Mutating a nanobody against a bacterial DUF2793 protein

The target is a bacterial DUF2793 domain-containing protein: MVTRIPNAAALARCNAQVDRLDAGTGPGYIELRSGTQPAFGDAPATGMVLVTIPLQTPAFGDAVDQSPGARATLNGVPSANASAAGTAGWFRAYDGDANPVQDGAISVAGGGGEMEIDNLAISANALVTITSWNVDELESA

The starting nanobody, numbered sequentially rather than by an antibody scheme: EVQLVESGGGVVQPGGSLRLSCVASRISLGLDLIAWYRQTPGNQRDWLATIFSIDEPAYADSVKGRFTVSRDNAKNTVYLQMNSLRPEDTALYYCRDLRYDYWGQGTLVTVSS

Backbone model:
């Protein structure tokens, strides 16, 4: 048994997810953390906070058809200077009122993470740049 | 336990300047995710600025260019420098720790001609 959704539904679901980043009174933001991503999004965050990075408003562009599925792409090239040294393992994204929105894996370009950054080995005060973060609403095969 | 205490509010004339302080007790290393808000009677609190990692403050459009957030980690203090003040800046000003969701008691700023 395979769930399938039409393109319009995939676009709407993708937009609904990314638009939550804009729901707060200030800008959405990302915490990049060391350690291992928790088993689910409501679990307490683990690891050390390495950097907090503000997002643009809106944080993402409108979702587009990927045939199959839908994709929204992060606006701009968000960056910040790290507050601690460590190896980036995962991220949690929040709206501007600190409500969690989404967790994911981090990699360098081509590494398969939901979010890509320029370097996983982070030094204190080093500039950390999000080079890619796409949010996909996938269709089953 | 985290406590935040605002200070530095007062009465100033239009065009004047004021620096607010937000002193944090028992906060761990770093003063990122400290935000400033203001509230006028009968309204919700308006977001003004958030300090993220060391060099990434964000500002609301209404205060960009006039207000500057900074921190002094040795004093566990975040500052809001307010310049070119206008009567519409009259409000109760709060700081907030976004990570732990703590608020200060507020400090009153009055801008009157």
């Amino acid at each position: 048994m395979v769930t399938r959704i039409p393109n319009a539904a995939a676009l709407a679901r993708c937009n609904a997810q990314v638009d939550r980043l804009d729901a707060g009174t200030g800008p959405g933001y990302i915490e990049l953390r060391s350690g291992t991503q928790p088993a689910f999004g409501d679990a307490p965050a683990t690891g050390m906070v390495l950097v907090t990075i503000p997002l643009q408003t809106p944080a993402f562009g409108d979702a587009v058809d990927q045939s199959p599925g839908a994709r929204a792409t992060l606006n701009g090239v968000p960056s910040a200077n790290a507050s601690a040294a460590g190896t980036a393992g995962w991220f949690r994204a929040y709206d501007g009122d600190a409500n969690p929105v989404q967790d994911g894996a981090i990699s360098v370009a081509g590494g398969g993470g939901e979010m890509e950054i320029d370097n996983l080995a982070i030094s204190a005060n080093a500039l950390v740049t999000i080079t890619s973060w796409n949010v996909d609403e996938l269709e089953s095969a | 336990e985290v406590q935040l205490v605002e200070s530095g509010g007062g009465v100033v004339q239009p065009g004047g300047s004021l620096r607010l302080s937000c002193v944090a007790s028992r906060i761990s290393l770093g003063l990122d995710l400290i935000a400033w808000y203001r509230q006028t009677p009968g309204n919700q609190r308006d977001w003004l600025a958030t300090i993220f990692s060391i060099d990434e403050p964000a500002y609301a459009d209404s205060v960009k260019g006039r207000f500057t957030v900074s921190r002094d980690n040795a004093k566990n203090t975040v500052y809001l420098q307010m310049n070119s003040l206008r009567p519409e800046d009259t409000a109760l000003y709060y700081c907030r720790d976004l990570r732990y969701d703590y608020w200060g008691q507020g400090t009153l700023v009055t801008v009157s001609s």

Every structure and binding outcome here is computed, and none comes from measurement.

Problem 1. Statement: Leu33Phe/Arg96Asp would impair predicted recognition of the target. True?

Solution. True, severely. In the starting design, binder Leu33 rests on target Tyr29 and Thr52, and binder Arg96 forms a salt bridge with target Asp97. The variant has no reliable placement. Aspartate facing aspartate could repel, though the larger phenylalanine may also contribute.

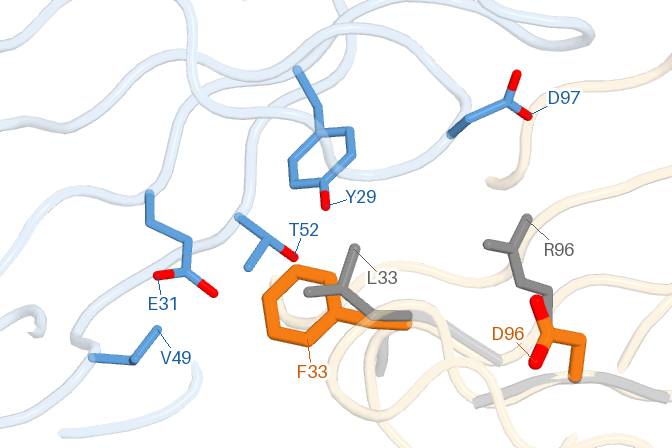
Leu33Phe/Arg96Asp overlaid on the earlier pose near target Tyr29 and Asp97, with old side chains gray, new ones orange and target residues blue. These views use one predicted model apiece and draw its polar contacts as dashes; the description keeps to bonds found in a majority of the models.

Problem 2. Is the Glu56Phe/Leu98Ser variant predicted to strengthen or weaken binding?

Solution. Predicted to weaken it. In the binder's CDR2 loop, Phe56 trades target Pro54 for Ser79, Asn81 and Leu127, keeping Ala80. In CDR3, Ser98 only grazes target Asp97, where leucine packed. Hydrogen bonds from binder Asp32 and Ser53 to target Thr52 are lost, perhaps outweighing the ring's new contacts.

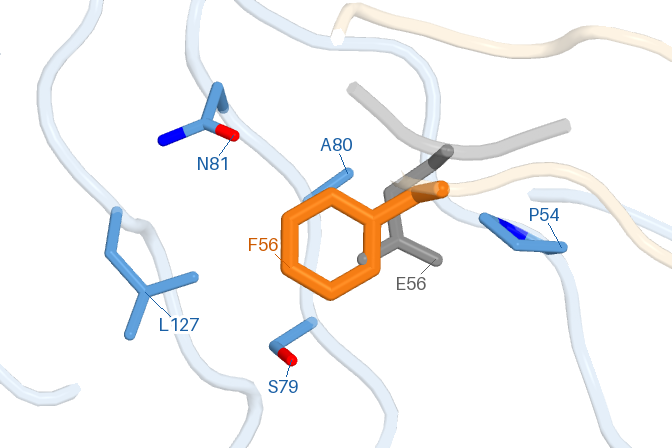
Glu56Phe with target Pro54, Ala80 and Leu127.

Problem 3. True or false: Ser53Leu/Arg99Ala would boost predicted affinity.

Solution. False; it falls sharply, and the complex cannot be modelled with confidence. Binder Ser53 hydrogen-bonds to target Thr52 through both backbone and side chain, but leucine lacks its hydroxyl. Alanine removes binder Arg99's salt bridge with target Glu31, along with a like-charge approach to target Arg33. Either mutation could be responsible.

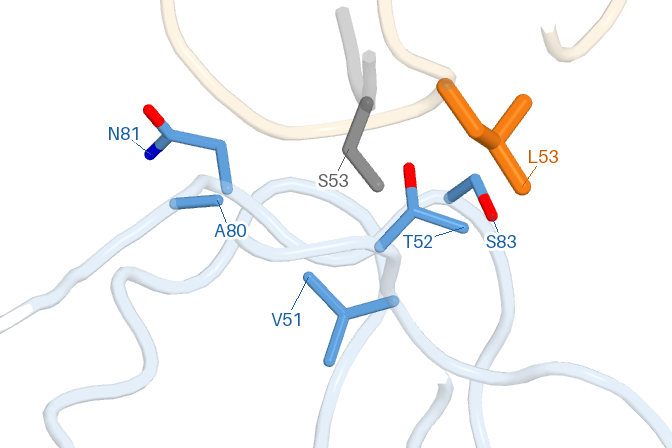
Ser53Leu overlaid on the earlier pose near target Val51 and Thr52.

Problem 4. For predicted binding, is Phe52Leu/Arg99Tyr an upgrade or a downgrade?

Solution. A large downgrade, with no dependable pose. Binder Phe52 lies against target Pro27, Tyr29, Thr52 and Pro54. Aromatic rings stack well on prolines, so leucine may cover this patch poorly. Tyrosine also removes the charge at binder position 99.

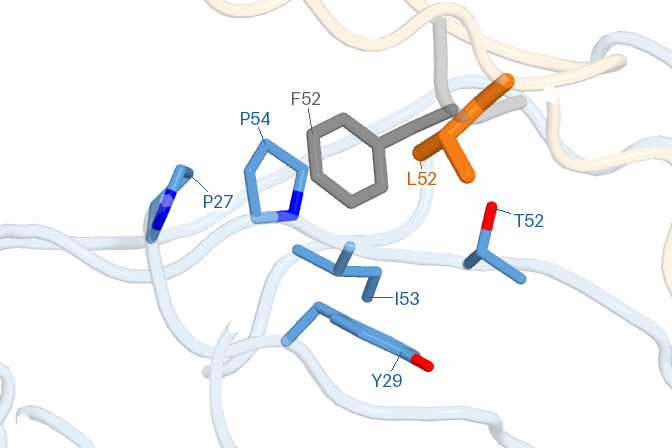
Phe52Leu overlaid on the earlier pose near target Pro27, Tyr29 and Pro54.

Problem 5. Statement: Phe52Trp/Leu98Asp would impair predicted recognition. True?

Solution. True, greatly, and the binder's position becomes uncertain. Tryptophan stays aromatic but may be too large for the patch that phenylalanine covers. Meanwhile, binder Asp98 puts a negative charge where leucine touched the negative target Asp97.

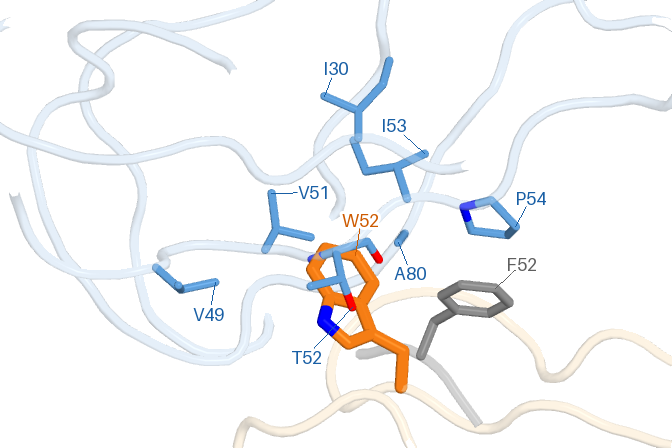
Phe52Trp overlaid on the earlier pose near target Thr52 and Pro54.

Problem 6. Is Ile54Gln/Leu98Phe predicted to strengthen or weaken binding?

Solution. Predicted to weaken it greatly. Binder Ile54 only brushes target Asn81 and Asn125, whereas glutamine packs along Asn81, Ala82 and Ser83 and hydrogen-bonds to the Ala82 backbone. However, binder Phe98 meets target Ala98 instead of Asp97, and hydrogen bonds from binder Asp32 and Ser53 to target Thr52 disappear. The added contacts apparently do not compensate.

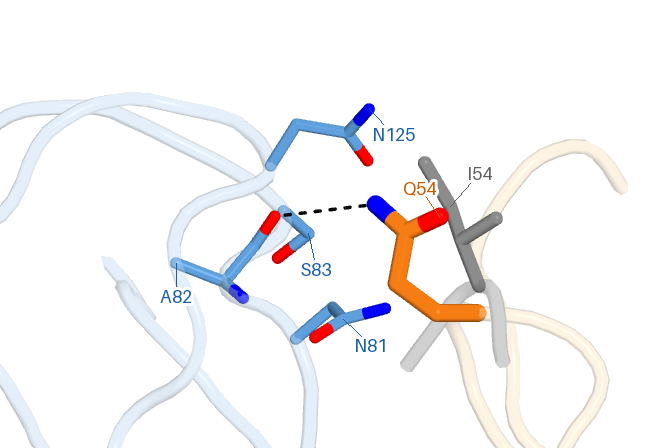
Ile54Gln with target Asn81, Ala82 and Ser83.

Problem 7. True or false: Asp32Thr/Glu56Val would boost predicted affinity.

Solution. False; it stays about level. Binder Thr32 gives up aspartate's hydrogen bond to target Thr52, while binder Val56 touches target Pro54 and Ala80 as glutamate did. Binder Tyr37 gains a hydrogen bond to target Thr25, possibly offsetting losses elsewhere. Neither acid seems essential, and the starting design remains the running best.

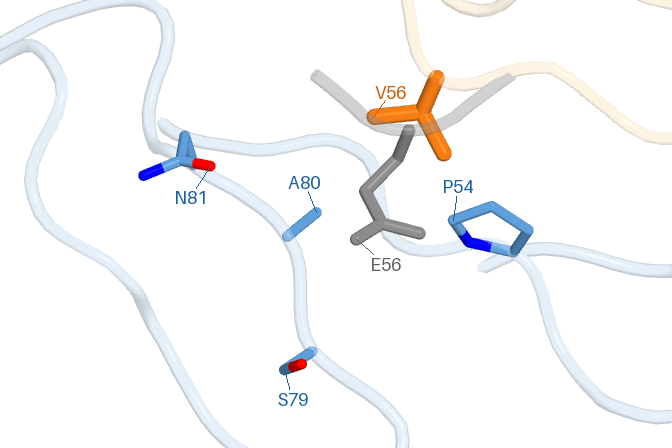
Glu56Val with target Pro54 and Ala80.

Problem 8. For predicted binding, is Ile54Val/Glu56Ala an upgrade or a downgrade?

Solution. An upgrade. Binder Val54 packs against target Asn81, and their backbones hydrogen-bond. Binder Ala56 keeps the contacts with target Pro54 and Ala80. Binder Asp32 switches from target Thr52 to Ser83, binder Ser53 also bonds to Ser83, and binder Tyr37 bonds to target Thr25. The smaller side chains may let CDR2 settle closer. Both mutations enter the running best.

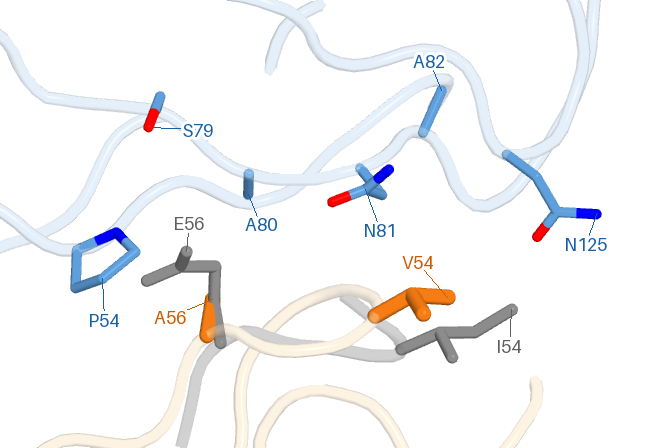
Ile54Val/Glu56Ala with target Pro54, Ala80 and Asn81.

Problem 9. Statement: Asp32Met/Ala56Pro would impair predicted recognition. True?

Solution. True, by a wide margin, and no trustworthy pose emerges. Methionine cannot reproduce binder Asp32's hydrogen bond to target Ser83. Proline restricts the binder's backbone and might distort CDR2 beside target Pro54 and Ala80.

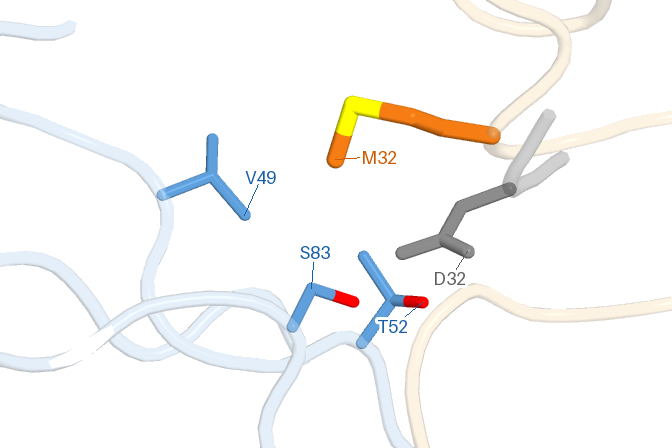
Asp32Met overlaid on the earlier pose near target Thr52 and Ser83.

Problem 10. Is Leu33Tyr/Val54Leu predicted to strengthen or weaken binding?

Solution. Predicted to weaken it. Binder Tyr33 keeps leucine's packing on target Tyr29 and Thr52 and adds hydrogen bonds to Glu31 and Thr52. But binder Leu54 touches target Ser83 in place of Asn81, losing the backbone bond, and binder Phe52 leaves target Pro27. The extra bulk may displace CDR2.

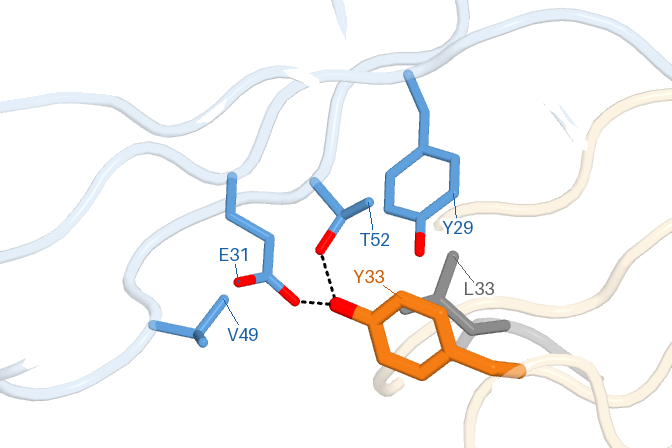
Leu33Tyr with target Tyr29, Glu31 and Thr52.

Problem 11. True or false: Phe52Gln/Ser53Tyr would boost predicted affinity.

Solution. False; it drops steeply, leaving no credible placement. Glutamine removes the binder's ring from between target Pro27 and Pro54. Tyrosine keeps a hydroxyl, but probably holds it too far out to replace serine's bonds to target Thr52 and Ser83.

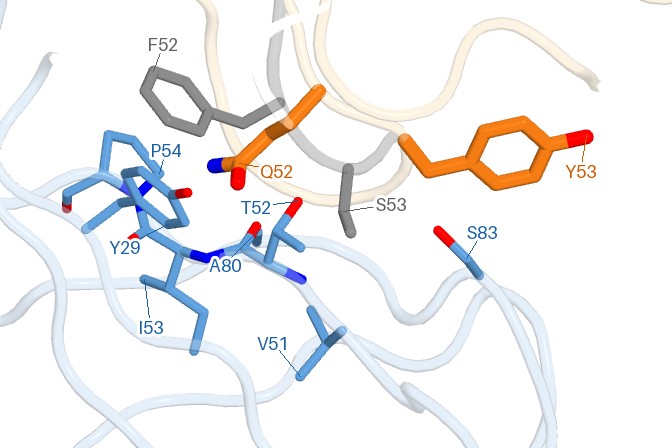
Phe52Gln/Ser53Tyr overlaid on the earlier pose near target Thr52, Pro54 and Ser83.

Problem 12. For predicted binding, is Leu31Phe/Leu33Val an upgrade or a downgrade?

Solution. An upgrade. In CDR1, binder Leu31 has no lasting contact, whereas phenylalanine reaches target Ser83. The smaller binder Val33 still rests on target Tyr29 and Thr52. Binder Ser53 loses its backbone pairing with target Thr52 but bonds to the Asn81 backbone, and binder Asp32 releases target Ser83. Added packing, including binder Val54 on that serine, may explain the gain. Both mutations join the running best.

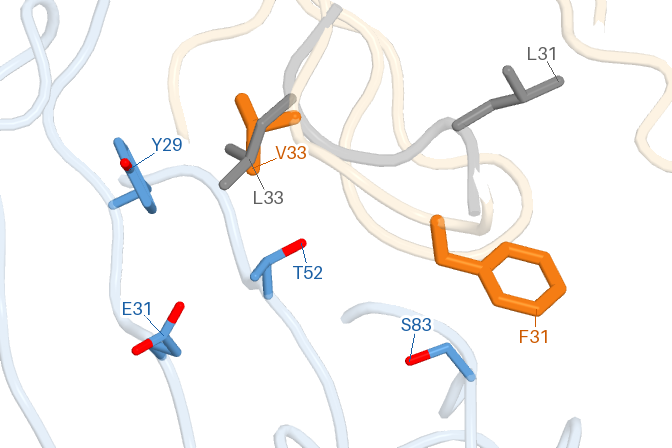
Leu31Phe/Leu33Val with target Tyr29, Thr52 and Ser83.

Problem 13. Statement: Ala58Pro/Arg96Tyr would impair predicted recognition. True?

Solution. True, heavily. Binder Pro58 touches target Pro27 as alanine did, but binder Tyr96 finds no stable partner to replace the salt bridge with target Asp97. The binder shifts, and its Tyr37 leaves target Thr25. Losing the charged anchor is a plausible cause, though proline may contribute.

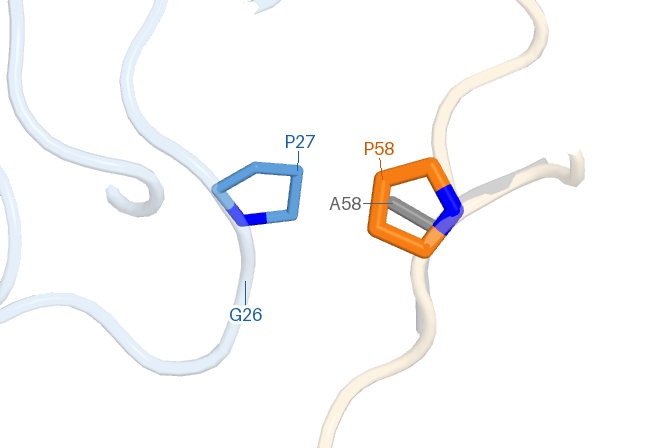
Ala58Pro near target Gly26 and Pro27, with the earlier binder overlaid on the new pose.

Problem 14. Is Val54Gly/Arg96Pro predicted to strengthen or weaken binding?

Solution. Predicted to weaken it considerably. Binder Gly54 barely reaches target Asn81, where valine covered Asn81 and Ser83, and binder Pro96 loses the salt bridge. A new hydrogen bond from binder Tyr37 to target Asp97 seems a poor substitute.

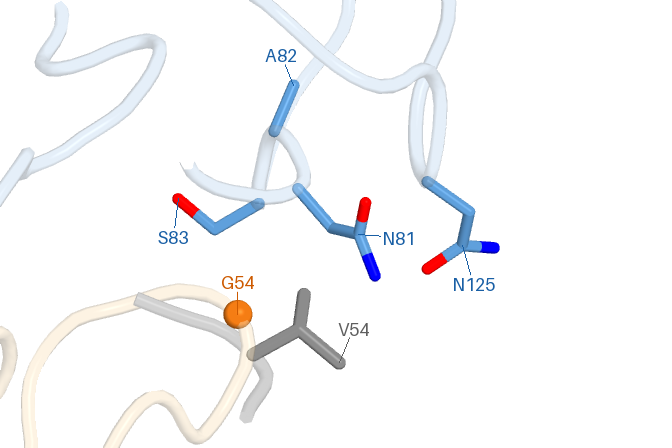
Val54Gly with target Asn81 and Ser83.

Problem 15. True or false: Phe52Leu/Leu98Asn would boost predicted affinity.

Solution. False; it declines markedly, and the pose is unresolved. The binder again loses its ring at position 52, while polar asparagine replaces the leucine lying on target Asp97 and Ala98. Both variants carrying Phe52Leu fare badly, which suggests the ring matters, although neither isolates it.

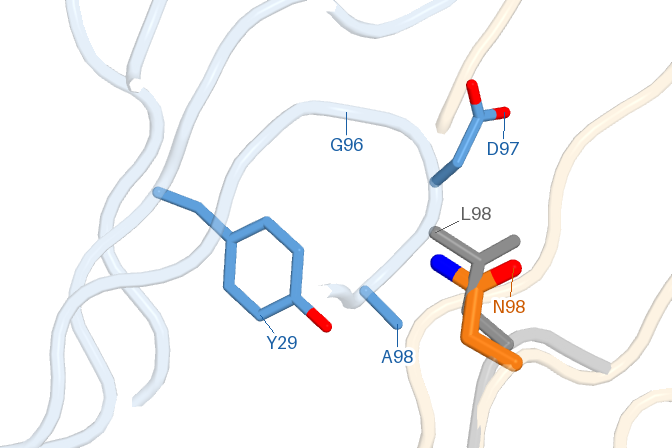
Leu98Asn overlaid on the earlier pose near target Asp97 and Ala98.

Problem 16. For predicted binding, is Ser53Arg/Val54Ser an upgrade or a downgrade?

Solution. A major downgrade. Binder Arg53 lies on target Val49 and Thr52 without serine's hydrogen bonds to Thr52 and Asn81. Binder Ser54 keeps target Asn81 but loses Ser83. Neighboring contacts also go, including binder Phe52 on target Pro27, suggesting that arginine may be too bulky here.

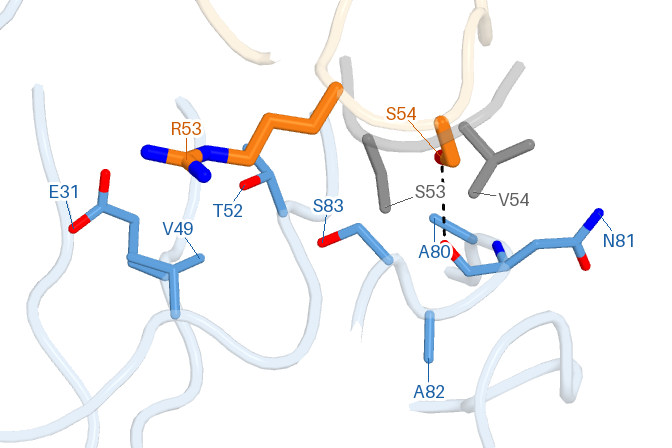
Ser53Arg/Val54Ser with target Val49, Thr52 and Asn81.

Problem 17. Statement: Val54Asn/Leu98Ala would impair predicted recognition. True?

Solution. True, strongly, with no convincing complex. Polar asparagine replaces the binder valine against target Asn81 and Ser83, and alanine shortens the side chain against target Asp97 and Ala98. Reduced packing at either site could account for this.

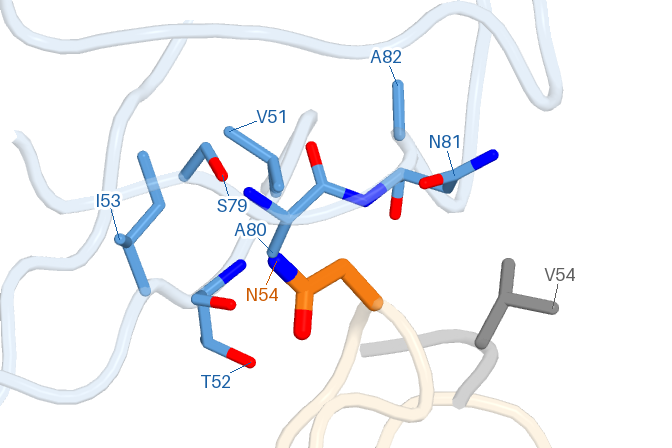
Val54Asn overlaid on the earlier pose near target Ala80 and Asn81.

The best design overall comes from step 12 and carries Leu31Phe/Leu33Val/Ile54Val/Glu56Ala. Its interface is confidently modelled, and it is predicted to bind far better than the start.

Its sequence is: EVQLVESGGGVVQPGGSLRLSCVASRISLGFDVIAWYRQTPGNQRDWLATIFSVDAPAYADSVKGRFTVSRDNAKNTVYLQMNSLRPEDTALYYCRDLRYDYWGQGTLVTVSS

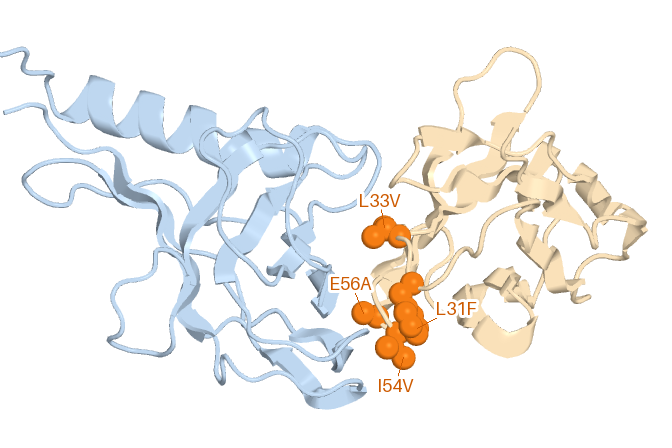
The final complex, with the target pale blue, the binder pale orange and the mutated side chains as orange spheres.

Because every step changes two residues, preferences at single positions remain inferences. The predictions favor a binder with Phe52 across target Pro27, Tyr29, Thr52 and Pro54, a small hydrogen-bonding Ser53 beside target Thr52 and Asn81, and a positive Arg96 opposite target Asp97, with Leu98 alongside. Binder Tyr37 and Trp47, never mutated, meet the target loop from Thr25 to Pro27.

Around these, the predictions favor compact nonpolar binder residues: Val33 on target Tyr29 and Thr52, Val54 on target Asn81 and Ser83, and Ala56 on target Pro54. Binder Phe31 adds a ring against target Ser83. They disfavor replacing binder Phe52, Arg96 or Leu98, bulk at binder positions 33 and 53, acids facing target Asp97, and the prolines tried.